The target is a Rap1a immunity protein domain-containing protein from a Gammaproteobacteria bacterium.

Target sequence: MRVTGKSIALVAALSAAPAMAAEQVATTADLLALCSVTVEDPAYPAAMGFCLGYIDAALDYHAAISAGPNNHPVTCPDDSITREEVVQVFVQASKTSAGLPGNEAPVEGVMRAVYEKWPCSGQ

Starting minibinder: ELDEELLEFYISKMKDEFKAAGLDEKSFEAMKKAFISFAKKNNGNLLFIYKPFLQIFFRLRKFLQ

All structures and binding outcomes here come from computation, not measurement.

Trial 1 gives the binder glutamine in place of Phe38, which rests on target Phe50, Gly53 and Tyr54, and glutamate in place of Arg61, which grazes target Ile65. The variant is predicted to bind worse, and the start remains the running best. No reliable pose emerges; losing a ring from an aromatic patch is one possible cause.

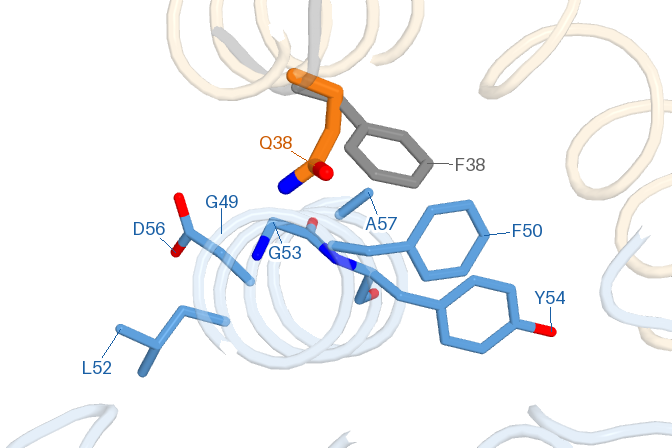
Glutamine in place of Phe38, overlaid on the earlier pose near target Phe50 and Tyr54, with the old side chain gray, the new one orange and target residues blue. Each close-up shows one of several predicted models, with close polar atoms joined by dashes; some don't hold up in repeat predictions, and the text doesn't count them.

Trial 2 puts arginine in place of Ala30, which brushes target Ala64, and valine in place of Leu64, which lies against target His62, Ile65 and Val74. The variant performs better in the prediction and becomes the running best. Arg30 forms a salt bridge and a backbone hydrogen bond with target Asp60. Val64 meets target Ile65 and Asn71, and its backbone bonds to that of His72. Either substitution could supply the gain.

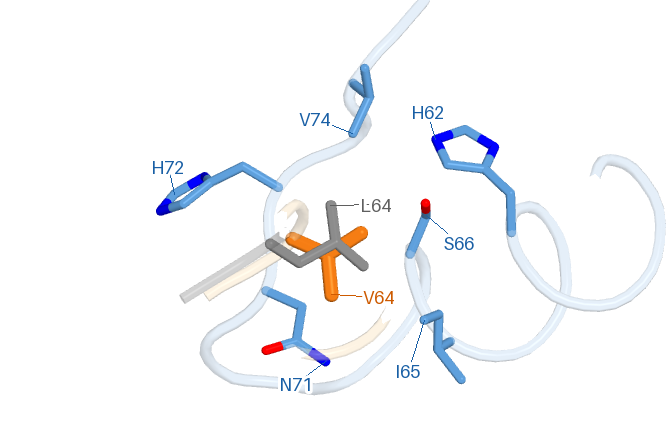
Valine in place of Leu64, near target Ile65, Asn71 and His72.

Trial 3 puts asparagine in place of Ser27, which has no steady target contact. The substitution is predicted to be strongly favorable and is kept. Asn27 only skims target Ala64 and Ile65, too little to explain the gain.

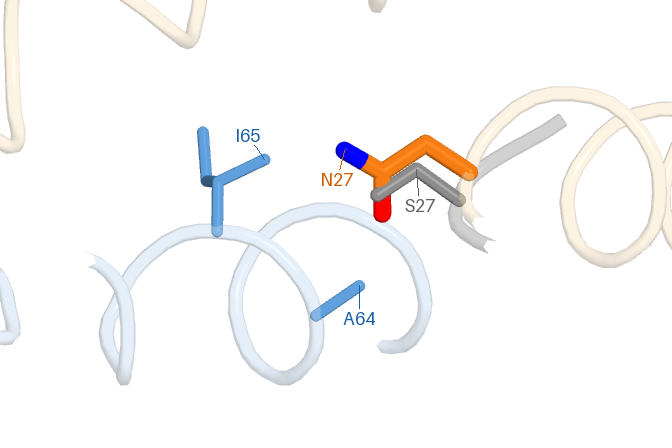
Asparagine in place of Ser27, beside target Ala64 and Ile65.

Trial 4 has arginine in place of Lys41, leucine in place of both Phe53 and Phe63, and aspartate in place of Gln55. On the target, Lys41 touches Gly49, Phe53 touches Ala57, Phe63 covers Val74, Glu108 and Met111, and Gln55 grazes the area around Ala105. Predicted affinity rises, and all four carry forward. Arg41 adds target Leu52, though it nears the like charge of target Arg83. Leu53 moves to target Tyr61, Leu63 gives up Val74, and Asp55 stays peripheral. Binder Met14 and Leu23 now reach target Tyr61 and Ile65, so broader hydrophobic packing may be responsible.

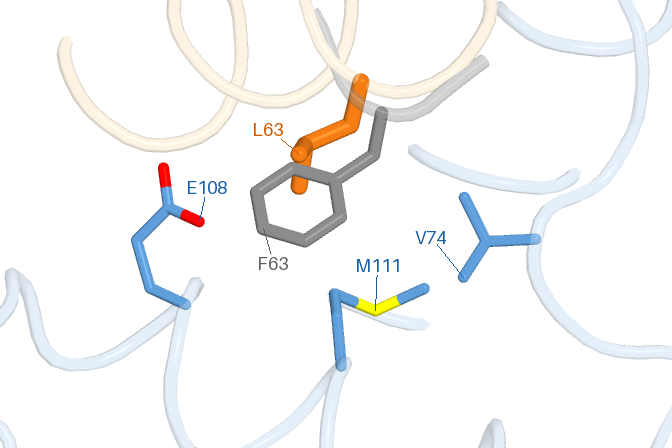
Leucine in place of Phe63, near target Val74, Glu108 and Met111.

Trial 5 puts aspartate in place of Leu23, serine in place of Ala34, arginine in place of Asn42 and leucine in place of Arg61. Leu23 and, faintly, Arg61 touch target Ile65; Ala34 sits against target Ala57, Asp60 and Tyr61; Asn42 meets target Phe50. The computed verdict is greatly reduced binding, and the set is dropped. There is no dependable pose to inspect, but charges beside hydrophobic Ile65 and Phe50 could be costly.

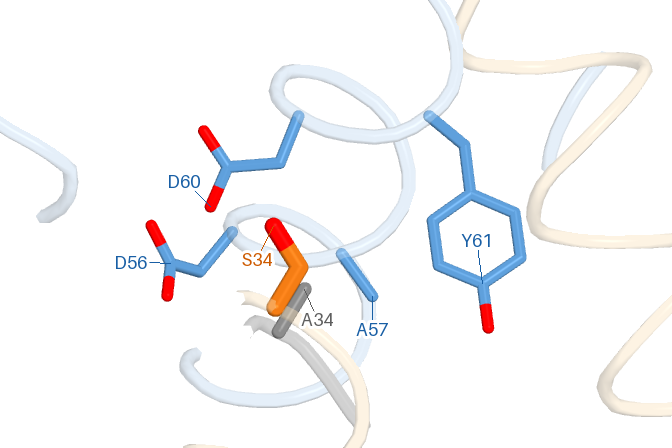
Serine in place of Ala34, overlaid on the earlier pose near target Ala57, Asp60 and Tyr61.

Trial 6 puts phenylalanine in place of Ser37, which grazes target Asp56, and tyrosine in place of Leu60, which nestles among target Ala58, Tyr61, His62, Val107 and Met111. Applied to the running best, the pair strongly disfavors predicted binding and is discarded. The model finds no convincing pose. Tyrosine may be too bulky for the leucine's pocket.

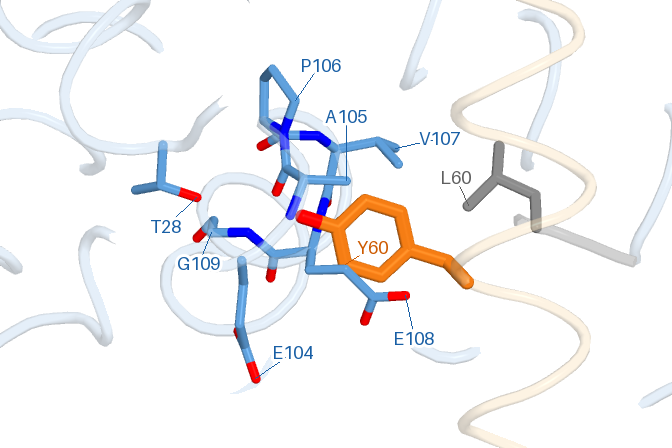
Tyrosine in place of Leu60, overlaid on the earlier pose near target Val107 and Glu108.

Trial 7 has leucine in place of Met14, arginine in place of Ala34, methionine in place of Ile56 and valine in place of Phe57. All four old residues touch target Tyr61, with Ile56 also on target Tyr54 and Val107, and Phe57 on Ile65. This binder is expected to bind worse and is not kept. Arg34 forms salt bridges with target Asp56 and Asp60, and Met56 remains well packed, but Leu14 loses the target and Val57 loses Ile65. The new charge pairs apparently fail to offset the thinner packing.

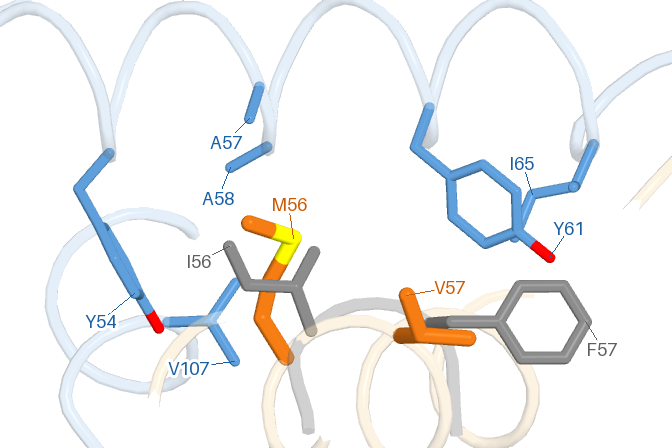
Methionine in place of Ile56 and valine in place of Phe57, near target Tyr54, Tyr61 and Ile65.

Trial 8 puts isoleucine in place of Arg30, which lies on target Asp60 and Ala63. The variant performs far worse in the model, so arginine stays. Ile30 settles on target Tyr61 and Ala64, while binder Met14, Leu23 and Asn27 lose their earlier packing. A long, positive side chain probably suits the acidic Asp60 and helps position its neighbors.

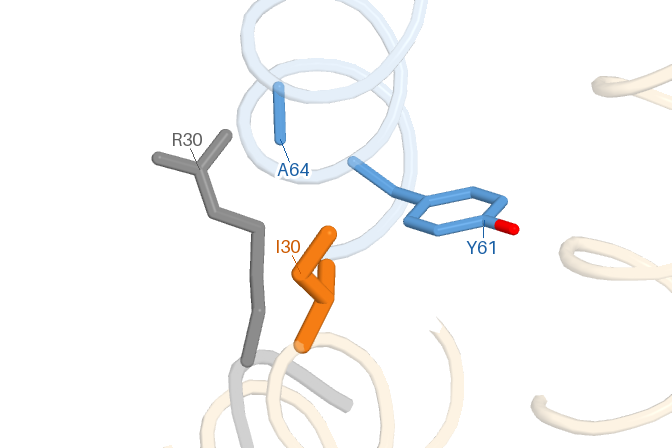
Isoleucine in place of Arg30 near target Tyr61 and Ala64, with the old binder overlaid on the new pose.

Trial 9 puts methionine in place of Asn42, which touches target Phe50, and glutamine in place of Val64, which contacts target Ser66, Asn71 and the His72 backbone. The pair is predicted to be unfavorable and is set aside. Met42 adds target Gly49, and Gln64 hydrogen-bonds to target Ser66 and the His72 backbone. Binder Leu23 leaves target Ile65, but the contacts give no clear explanation.

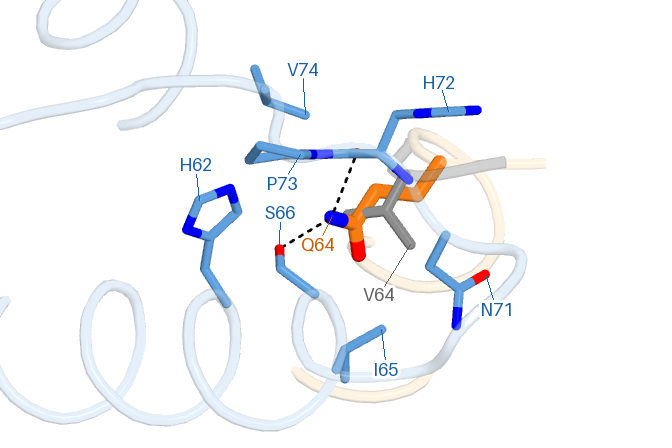
Glutamine in place of Val64, near target Ile65, Ser66 and His72.

Trial 10 combines glutamine in place of Phe38, from the target's Phe50 and Tyr54 patch, with tyrosine in place of Leu60, from the pocket by target Val107 and Met111. Computed affinity falls, and the running best stands. The binder docks differently, with Gln38 hydrogen-bonded to target Asp56 and Asp60, and Tyr60 to target Asn71. Both leave their hydrophobic sites, which suggests those sites help fix the original pose.

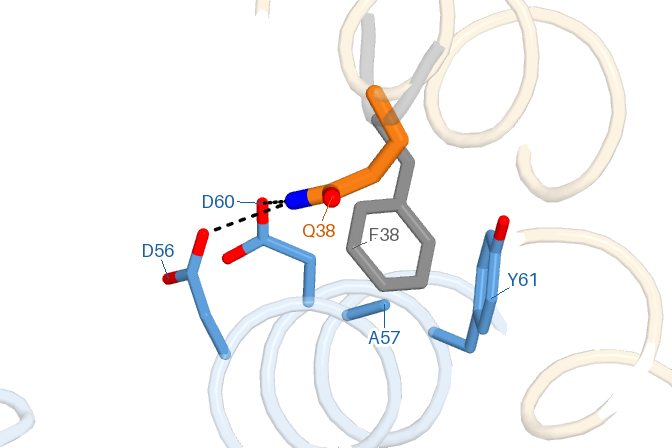
Glutamine in place of Phe38 near target Asp56 and Asp60, with the old binder overlaid on the new pose.

Trial 11 puts histidine in place of Ala34, which faces target Ala57, Asp60 and Tyr61, and arginine in place of Phe57, which covers target Tyr61 and Ile65. The predicted verdict is much weaker binding, and neither is kept. His34 hydrogen-bonds to target Asp56 and Asp60 but leaves Tyr61, while Arg57 misses Ile65. Again, polar gains seem not to repay lost packing.

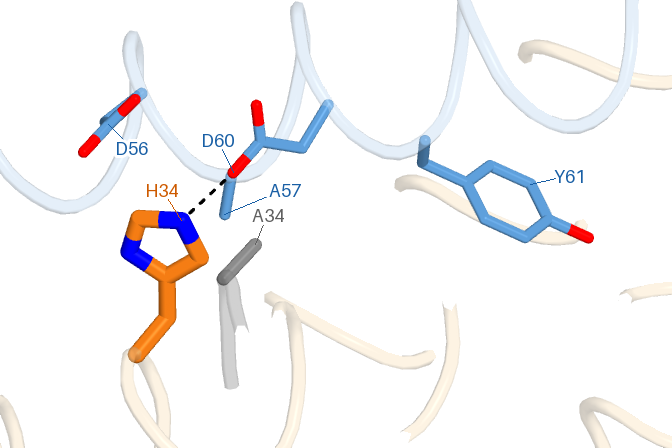
Histidine in place of Ala34, near target Asp56, Ala57 and Asp60.

Trial 12 has tyrosine in place of both Arg30 and Phe48, proline in place of Arg41 and lysine in place of Ile56. On the target, Arg30 touches Asp60 and Ala63, Phe48 touches Glu23, Arg41 touches Gly49 and Leu52, and Ile56 touches Tyr54, Tyr61 and Val107. The set heavily disfavors modelled binding and is dropped. No pose is trustworthy; a proline in a helix and a buried lysine are both plausible causes.

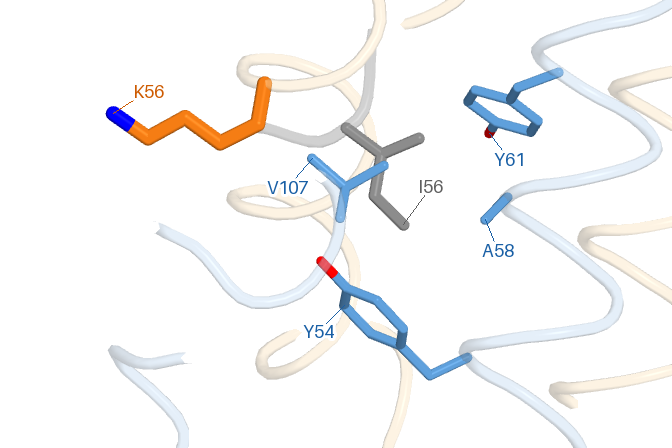
Lysine in place of Ile56, overlaid on the earlier pose near target Tyr54, Tyr61 and Val107.

Trial 13 puts leucine in place of both Phe38 and Phe57, tyrosine in place of Phe48 and isoleucine in place of Leu53. Phe38 occupies the target's Phe50 patch, Phe48 meets target Glu23, and Leu53 and Phe57 flank target Tyr61. The binder is predicted to bind far worse and is discarded. The pose shifts: Leu38 keeps its partners and Tyr48 bonds to the target's Ala21 backbone, but Ile53 loses contact and Leu57 misses target Ile65. Even conservative substitutions may loosen this region.

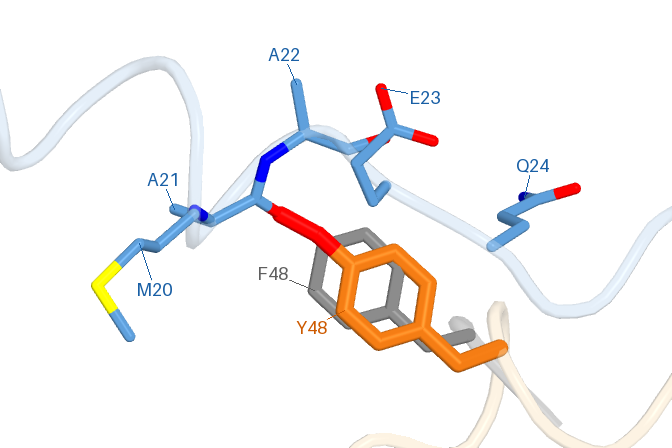
Tyrosine in place of Phe48 near target Ala21, Ala22 and Gln24, with the old binder overlaid on the new pose.

Trial 14 puts arginine in place of Ala34, which lies on target Ala57, Asp60 and Tyr61, and proline in place of Leu63, which lies on target Glu108 and Met111. The variant performs far below the running best in the prediction and is dropped. It has no reliable pose. Since Arg34 still allowed docking in trial 7, proline disrupting the helix is a reasonable suspect.

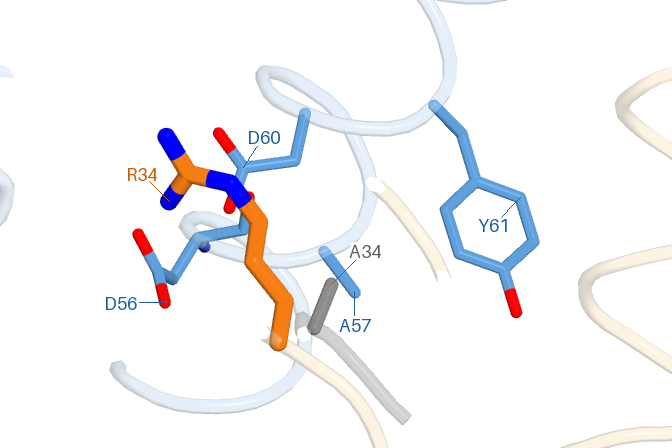
Arginine in place of Ala34, overlaid on the earlier pose near target Asp56, Asp60 and Tyr61.

Trial 15 has histidine in place of Arg41, tyrosine in place of Phe57, and alanine in place of both Ile56 and Leu60. Arg41 meets target Gly49 and Leu52, while the others surround target Tyr61, with Ile56 and Leu60 also on Val107. The set is predicted to be highly unfavorable and is not kept. No credible pose appears, perhaps because the alanines hollow out the hydrophobic center.

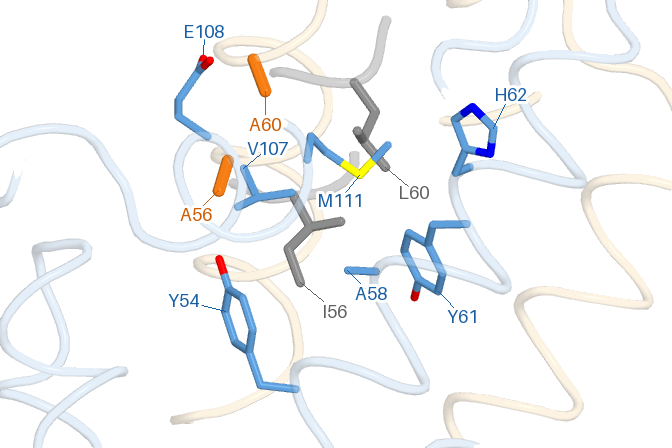
Alanine in place of Ile56 and Leu60, overlaid on the earlier pose near target Tyr61, Val107 and Met111.

Trial 16 puts leucine in place of both Phe48, which touches target Glu23, and Arg61, which grazes target Ile65. Predicted affinity rises, making this the running best. Leu48 packs against target Ala21 and Phe50, Leu61 settles on target Ile65, and binder Asn42 gains a hydrogen bond to the target's Gly49 backbone. Both leucines find nonpolar partners, so either may help. Leu61 also appeared in trial 5, whose loss probably came from its companions.

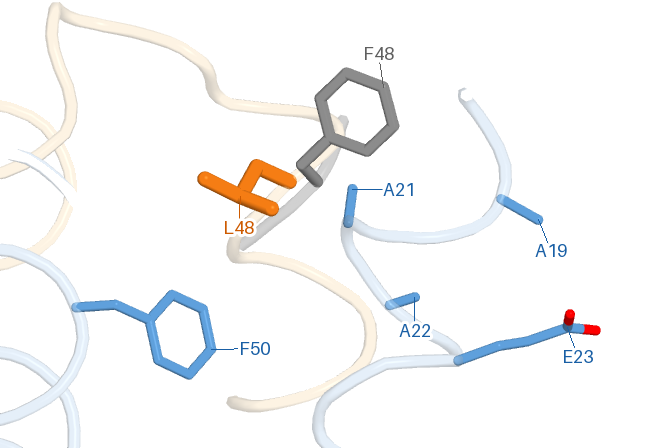
Leucine in place of Phe48, near target Ala21, Glu23 and Phe50.

Trial 17 puts valine in place of Phe57, which spans target Tyr61 and Ile65. The computed verdict is sharply reduced binding, so phenylalanine stays. Val57 reaches only Tyr61, and binder Met14, Phe18 and Leu23 lose their target contacts. The ring probably supports this whole hydrophobic cluster, consistent with the losses in every variant that replaces it.

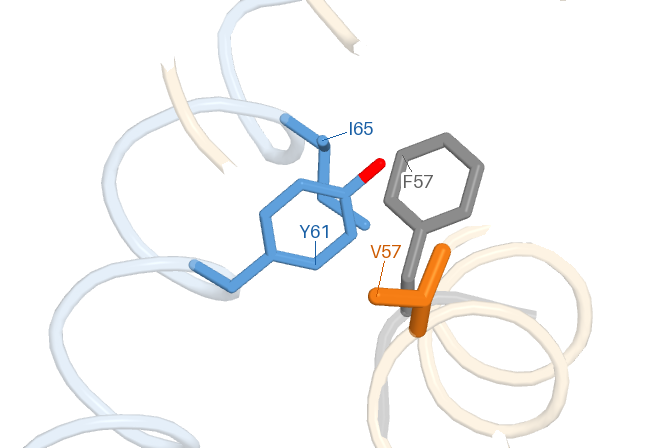
Valine in place of Phe57, beside target Tyr61 and Ile65.

The best design overall comes from trial 16 and is predicted to bind far better than the start, with a confidently modelled interface.

Final sequence: ELDEELLEFYISKMKDEFKAAGLDEKNFERMKKAFISFAKRNNGNLLLIYKPLLDIFFRLLKLVQ

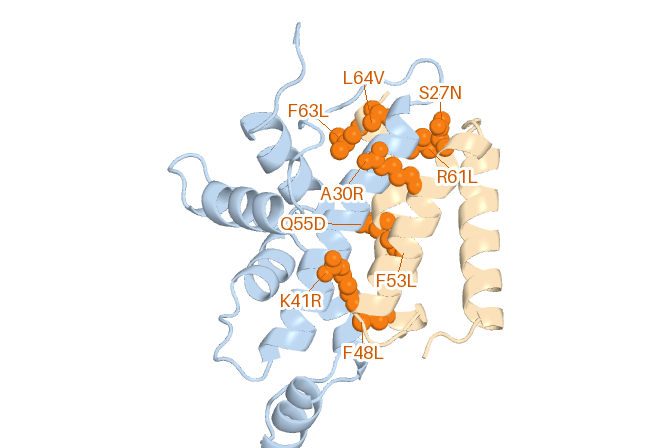
The final complex, with the target pale blue, the binder pale orange and side chains that differ from the start as orange spheres.

The predictions favor a hydrophobic face wrapped around target Tyr61 and Ile65. On the binder, this means phenylalanine at 57 and aliphatic side chains at 53, 56, 60 and 61, backed by Met14 and Leu23, with Ile56 and Leu60 extending to target Val107. Binder Phe38 and Leu48 cover the patch at target Phe50. At the edges, the predictions favor binder Arg30 against target Asp60, asparagine at 27, and Val64 beside the target's His72 loop. Binder position 34 fares best as a small alanine, although it was never changed alone.

The predictions disfavor replacing binder Phe57 with valine or Arg30 with isoleucine. Less certainly, since these came in combinations, they disfavor helix prolines, polar residues at 38 or 56, tyrosine or alanine at 60, and new hydrogen bonds or salt bridges gained at the cost of hydrophobic packing.